# Side-chain variants of a minibinder against a putative phosphopantetheinyl transferase

The target was a putative phosphopantetheinyl transferase from Flavobacteriaceae.

Target sequence: MPIAIQEKIQRYKNWEDAHTSLVGKLLLIQGLKDIGLPTIDLSILKYNQYGRPYISKKIDFNISHTQTLVMCAINTNGDVGIDVEKINPIDKTDFYDCWTPKETEVIYKDTTDYYTFYNYWTKKEALVKAIGDGLNIPLKNIEISGSQATVVNHGKWYLKEISLSEKYTAHIATKEPYNSPIVLIQKHYL

Starting binder sequence: NKVHATKIPIRDKDDKLVGYILIVEVIDDPDENDPEEEMRELIEKLREIYPESIERFLKYLDENN

All structures and changes in binding described here were computational predictions, not laboratory measurements.

## 1. L42->T

The mutation L42->T, in the binder's first helix, scored about level with the starting design, which remained the running best. Leucine had rested against target H19, whereas the shorter threonine only grazed target W15 and H19. With contacts both gained and lost elsewhere, a large hydrophobic side chain appeared dispensable here.

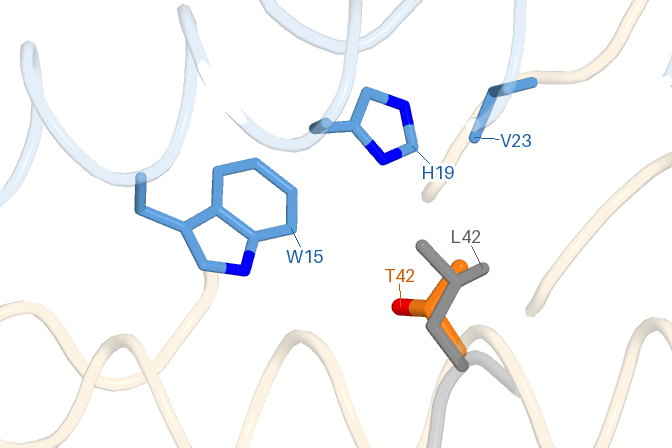
L42->T beside target W15, H19 and V23, with the old side chain gray, the new one orange and target residues blue. In every panel, a dashed line is a polar contact in that particular model; the discussion ignores those that don't recur across predictions.

## 2. S53->W

In the binder's second helix, S53->W was disfavored by the calculation. Serine had hydrogen-bonded to target Q30. Tryptophan instead reached target L22, L26 and I29 and bonded to the backbone of I40, while binder P35 lost its hold on target W15. The bulky ring may have cost more in overall fit than it added locally.

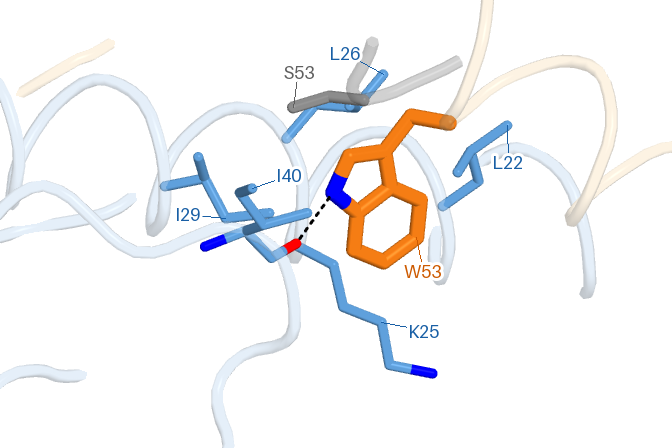
S53->W near target L22, L26, I29 and I40, with the old binder laid onto the new pose.

## 3. E32->D

The binder loop mutation E32->D made no appreciable difference and was not retained. Glutamate had touched target Y12; aspartate, equally charged but shorter by a methylene group, found no lasting partner. That contact probably contributed little.

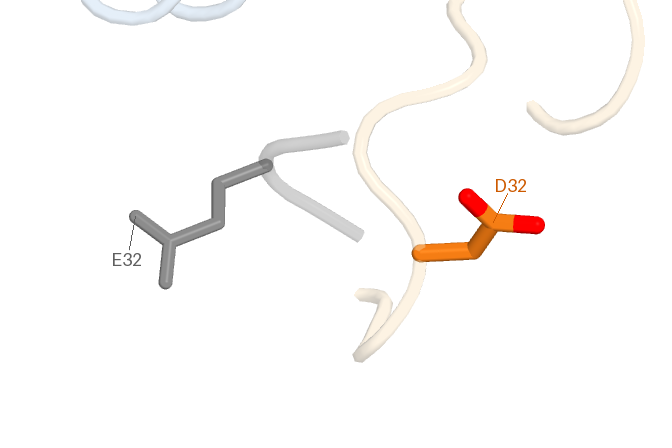
E32->D, with the old binder laid onto the new pose and no target residue close enough to draw.

## 4. I10->L

A variant with I10->L, in the binder's first strand, scored on a par with the running best and was set aside. The side chain exchanged target Y178 for target I172, suggesting that this hydrophobic patch could accommodate either branching pattern.

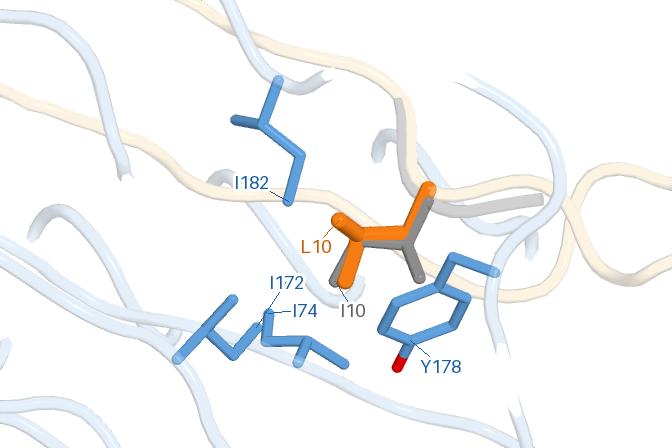
I10->L among target I74, I172, Y178 and I182.

## 5. Y50->Q

Y50->Q, in the loop between the binder's helices, scored below the running best. Tyrosine had lain against L26, L27 and Q30 of a target helix. Glutamine only skimmed target I29, Q30 and K33, and the binder shifted position. A flexible amide apparently could not replace the broad ring over those leucines.

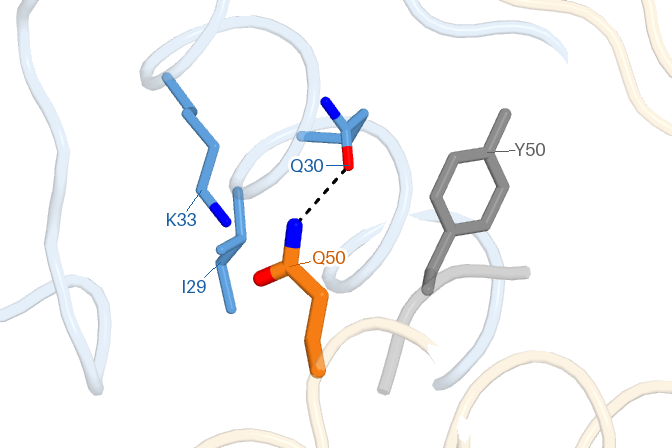
Y50->Q near target I29, Q30 and K33, with the old binder laid onto the new pose.

## 6. L17->F and S53->I

Combining L17->F in a binder loop with S53->I in the second helix was strongly disfavored. Phenylalanine preserved leucine's contact with target I35, but isoleucine met target I29 and K33 and lacked serine's hydrogen bond to target Q30. Loss of that bond, as in variant 2, was a plausible cause, although neither mutation was tested alone.

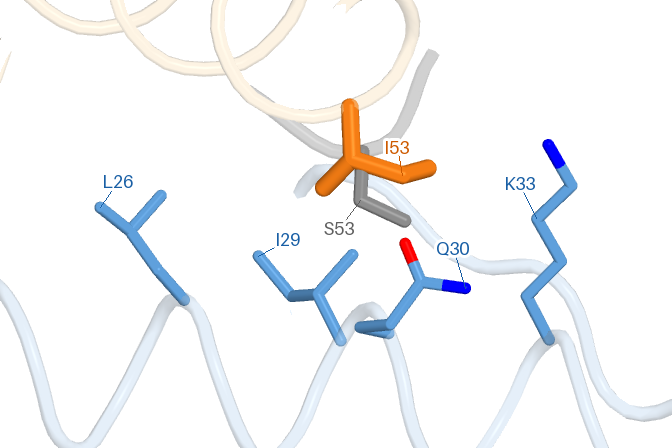
S53->I beside target L26, I29, Q30 and K33.

## 7. H4->F

H4->F, in the binder's first strand, was neither favored nor disfavored, and histidine stayed. Phenylalanine maintained the contacts with target K187 and H188 and extended them to I185 and Q186. Covering more of the target's C-terminal segment thus brought no predicted advantage.

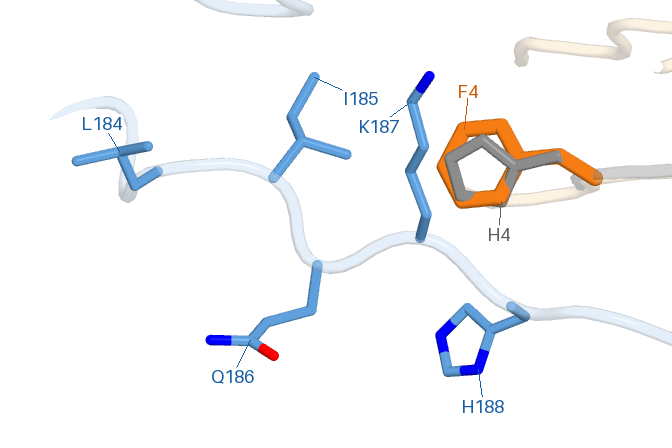
H4->F alongside target I185, Q186, K187 and H188.

## 8. E25->M and E52->H

The variant carrying E25->M in the binder's second strand and E52->H in its second helix scored far below the running best. E25 had contacted target L69 and hydrogen-bonded to target Y168, while E52 had formed a salt bridge with target K33. The variant could not be placed reliably, leaving its contacts unknown. Removing either carboxylate, or both, could have been responsible.

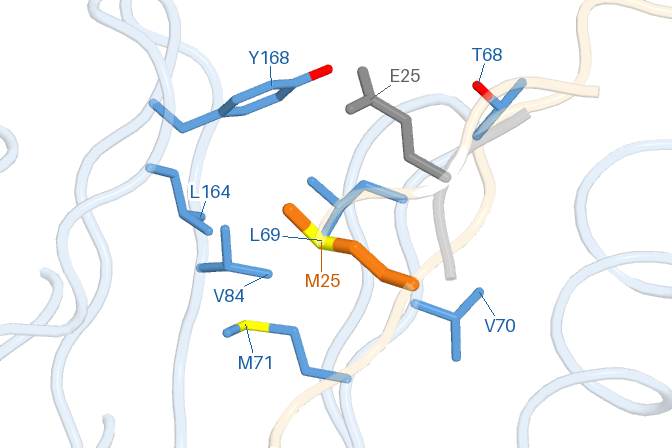
E25->M near target L69, L164 and Y168, with the variant laid onto the earlier design's pose.

## 9. I8->M and E32->S

Together, I8->M in the binder's first strand and E32->S in a loop were essentially neutral and were not kept. Methionine retained isoleucine's contact with target I182 and also reached target I162 and L184, while serine gave up glutamate's contact with target Y12. The hydrophobic surface around binder position 8 seemed to tolerate a longer nonpolar chain.

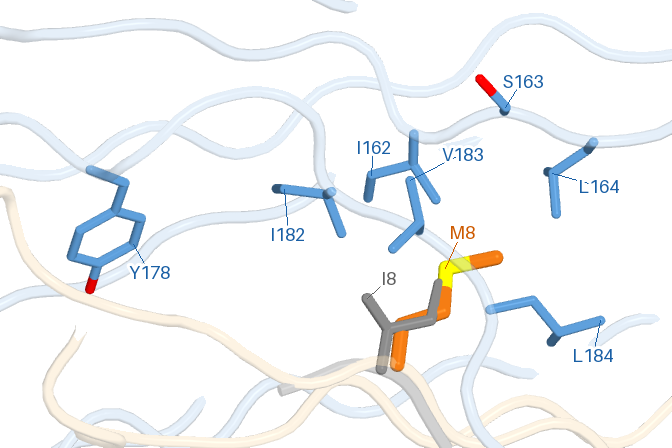
I8->M among target I162, I182 and L184.

## 10. H4->E and L22->Q

H4->E and L22->Q, in the binder's first and second strands respectively, were heavily disfavored as a pair. Glutamate lost histidine's contact with target H188 but gained a salt bridge to target K187 and a hydrogen bond to Y189. Binder L22 had nestled against target L27, Q30 and G31; of these, glutamine kept only L27, bonding to its backbone. Main-chain pairing with target C72 survived. A polar amide in this snug site may have been costly, but its effect was not isolated.

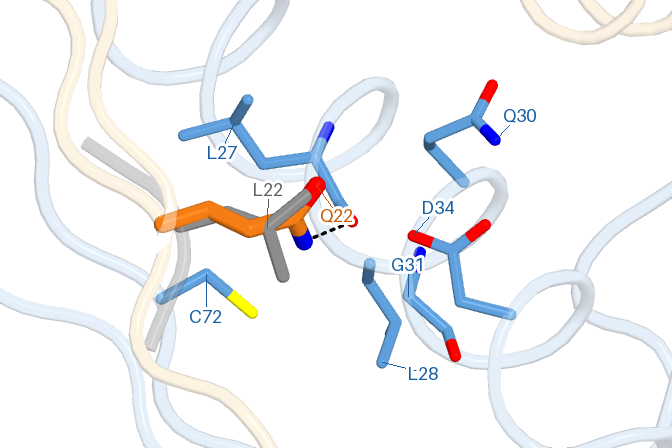
L22->Q beside target L27, Q30, G31 and C72.

## 11. I8->A and I10->E

With I8->A and I10->E, both in the first strand, the binder scored far below the running best. The isoleucines had contacted target I182 and Y178, respectively, and no trustworthy arrangement emerged for the variant. Since methionine at 8 and leucine at 10 had been tolerated, hydrophobic bulk was probably needed at one or both positions.

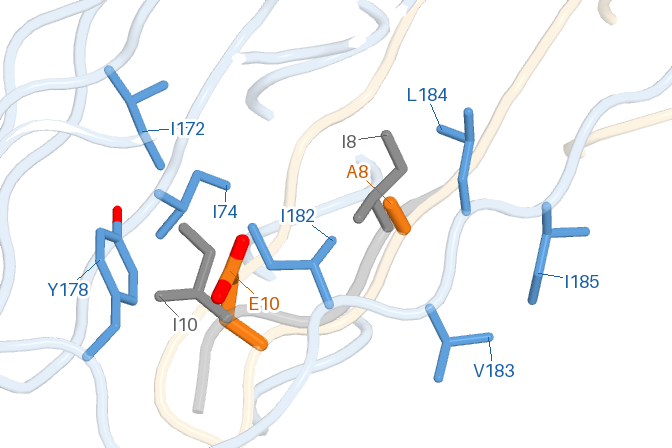
I8->A and I10->E near target I172, Y178, I182 and L184.

## 12. H4->K

H4->K, in the binder's first strand, scored much like the running best and did not replace it. Lysine touched target Q186 and H188, where histidine had touched K187 and H188. Together with variant 7, this suggested a permissive position.

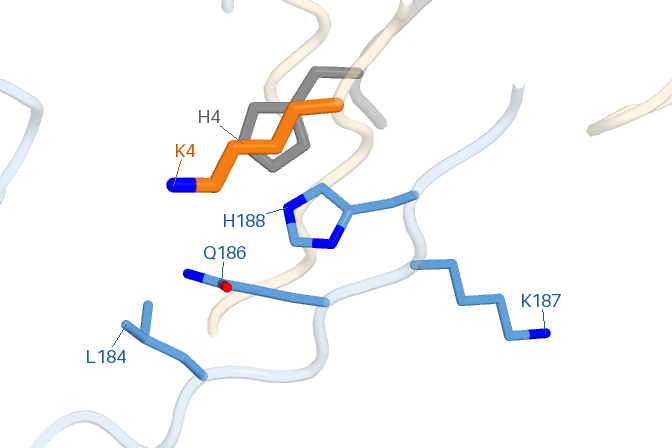
H4->K alongside target Q186, K187 and H188.

## 13. N1->M and I23->Y

N1->M at the binder's N terminus and I23->Y in its second strand were jointly favored by the calculation, giving a new running best. Residue 1 merely brushed target L190 before and after. Tyrosine kept isoleucine's contacts with target L69 and M71 and added L164 and L184. Wider coverage of this hydrophobic surface offered one explanation, but the gain could not be assigned to either mutation.

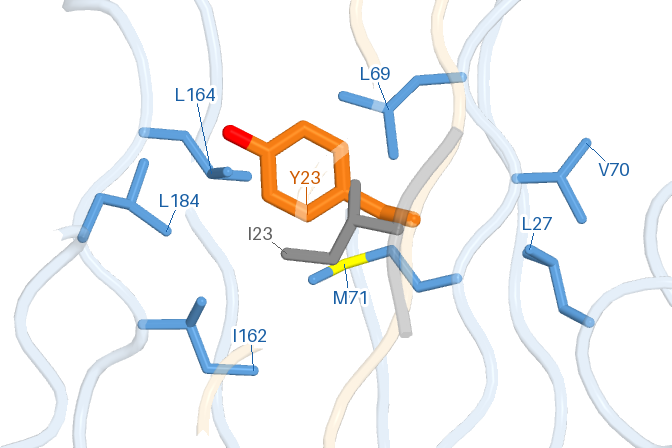
I23->Y among target L69, M71, L164 and L184.

## 14. F57->V

Added to that design, F57->V in the second helix scored above it and was carried forward. Phenylalanine had contacted target L22, K25, I29 and L42; valine kept K25 and I29, released the others and gained L26. The smaller nonpolar group may have let the binder helix settle more comfortably against the target helix.

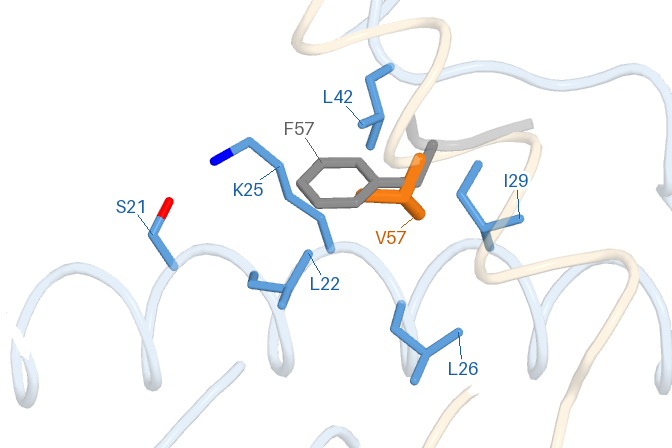
F57->V beside target L22, K25, L26, I29 and L42.

## 15. V3->Y and I21->F

V3->Y in the binder's first strand, with I21->F in its second, scored far below the new running best. Tyrosine lost valine's backbone hydrogen bond to target Y189 and made only glancing contact. Phenylalanine stayed against target M71 and I162 but traded I172 for I82 and L184. Weakened strand pairing or crowding by the ring at position 21 could each have contributed.

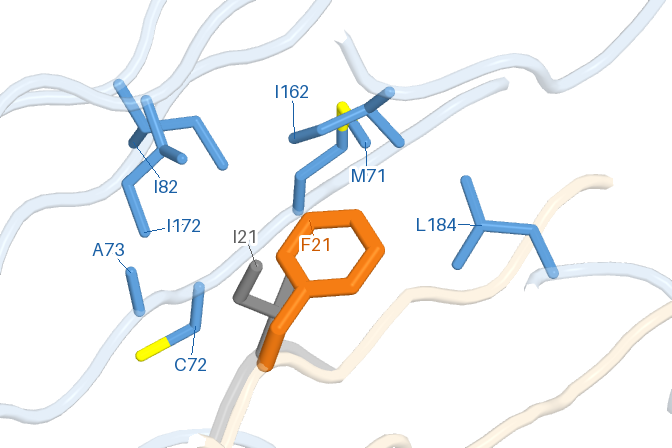
I21->F among target M71, I82, I162, I172 and L184.

## 16. V26->I and R56->K

The pairing of V26->I in the binder's second strand with R56->K in its second helix left the outcome about unchanged and was not adopted. Isoleucine preserved valine's backbone bonds to target T68 and also reached target W15. Arginine had leaned on target I29 and bonded to the backbone of P38 and I40, whereas lysine scarcely met I29. The effects may have cancelled, or both may have been small.

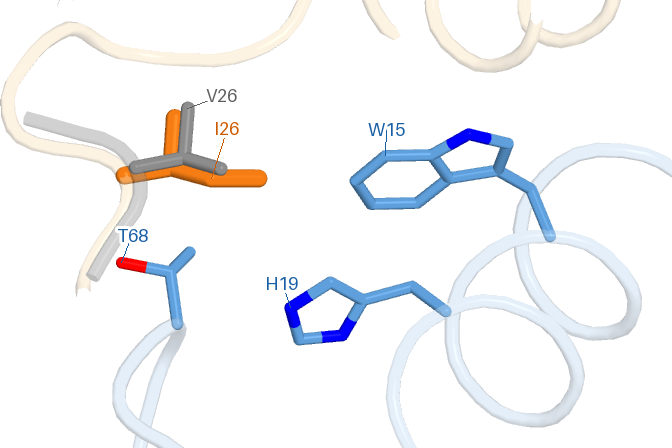
V26->I near target W15, H19 and T68.

## 17. Y23->I and E32->D

The strand reversion Y23->I, combined with the loop mutation E32->D, scored about even with the running best, which was kept. Isoleucine held target L69 and M71 but lost L164, and aspartate lost target Y12. Tyrosine therefore seemed inessential in this background, cautioning against crediting it alone for variant 13.

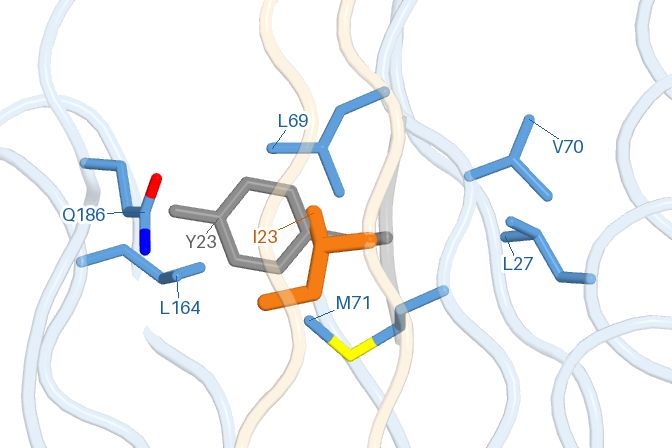
Y23->I beside target L69, M71 and L164.

## 18. E32->D

Applied alone to the running best, E32->D was again neutral and was not retained. The binder loop once more lost its contact with target Y12. This made it unlikely that aspartate had masked a substantial effect of the reversion in variant 17.

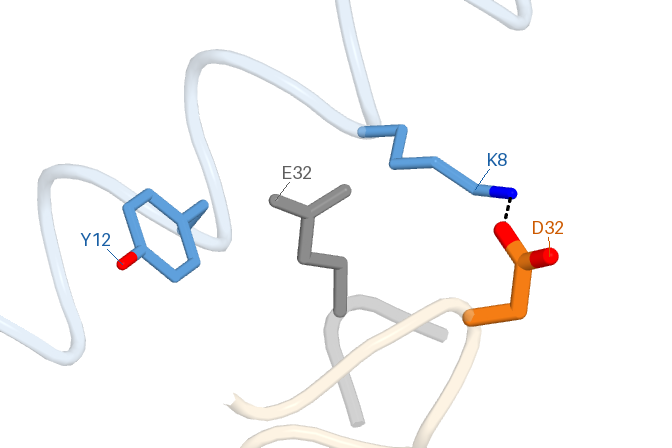
E32->D near target K8 and Y12.

## The final design and the target's preferences

The best design overall was variant 14, carrying N1->M, I23->Y and F57->V. It scored far above the starting design, and its interface was predicted with confidence.

Final binder sequence: MKVHATKIPIRDKDDKLVGYILYVEVIDDPDENDPEEEMRELIEKLREIYPESIERVLKYLDENN

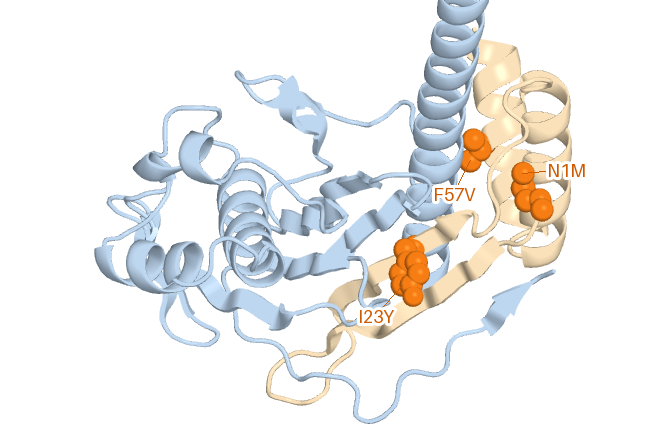
The final complex, with the target pale blue, the binder pale orange and the side chains changed by N1->M, I23->Y and F57->V as orange spheres.

The modelled interface rested on the binder's second strand, whose residues 18, 20, 22, 24 and 26 paired through their backbones with target T76, I74, C72, V70 and T68. Around this pairing, the predictions favored hydrophobic binder side chains: isoleucine or methionine at 8, isoleucine or leucine at 10, isoleucine at 21, leucine at 22, and tyrosine or isoleucine at 23. Against the target helix bearing L26, I29 and Q30, they favored a binder with tyrosine at 50, a small hydrogen-bonding serine at 53, and compact valine over phenylalanine at 57. Binder positions 4, 32 and 42 tolerated change.

The predictions argued against glutamine at binder position 50 and bulk at 53. On the less direct evidence of paired mutations, they also discouraged stripping hydrophobic bulk from 8 and 10, placing a polar group at 22, introducing aromatic rings at 3 and 21, or removing the glutamates at 25 and 52, which in the final model engaged target K167, Y168 and K33.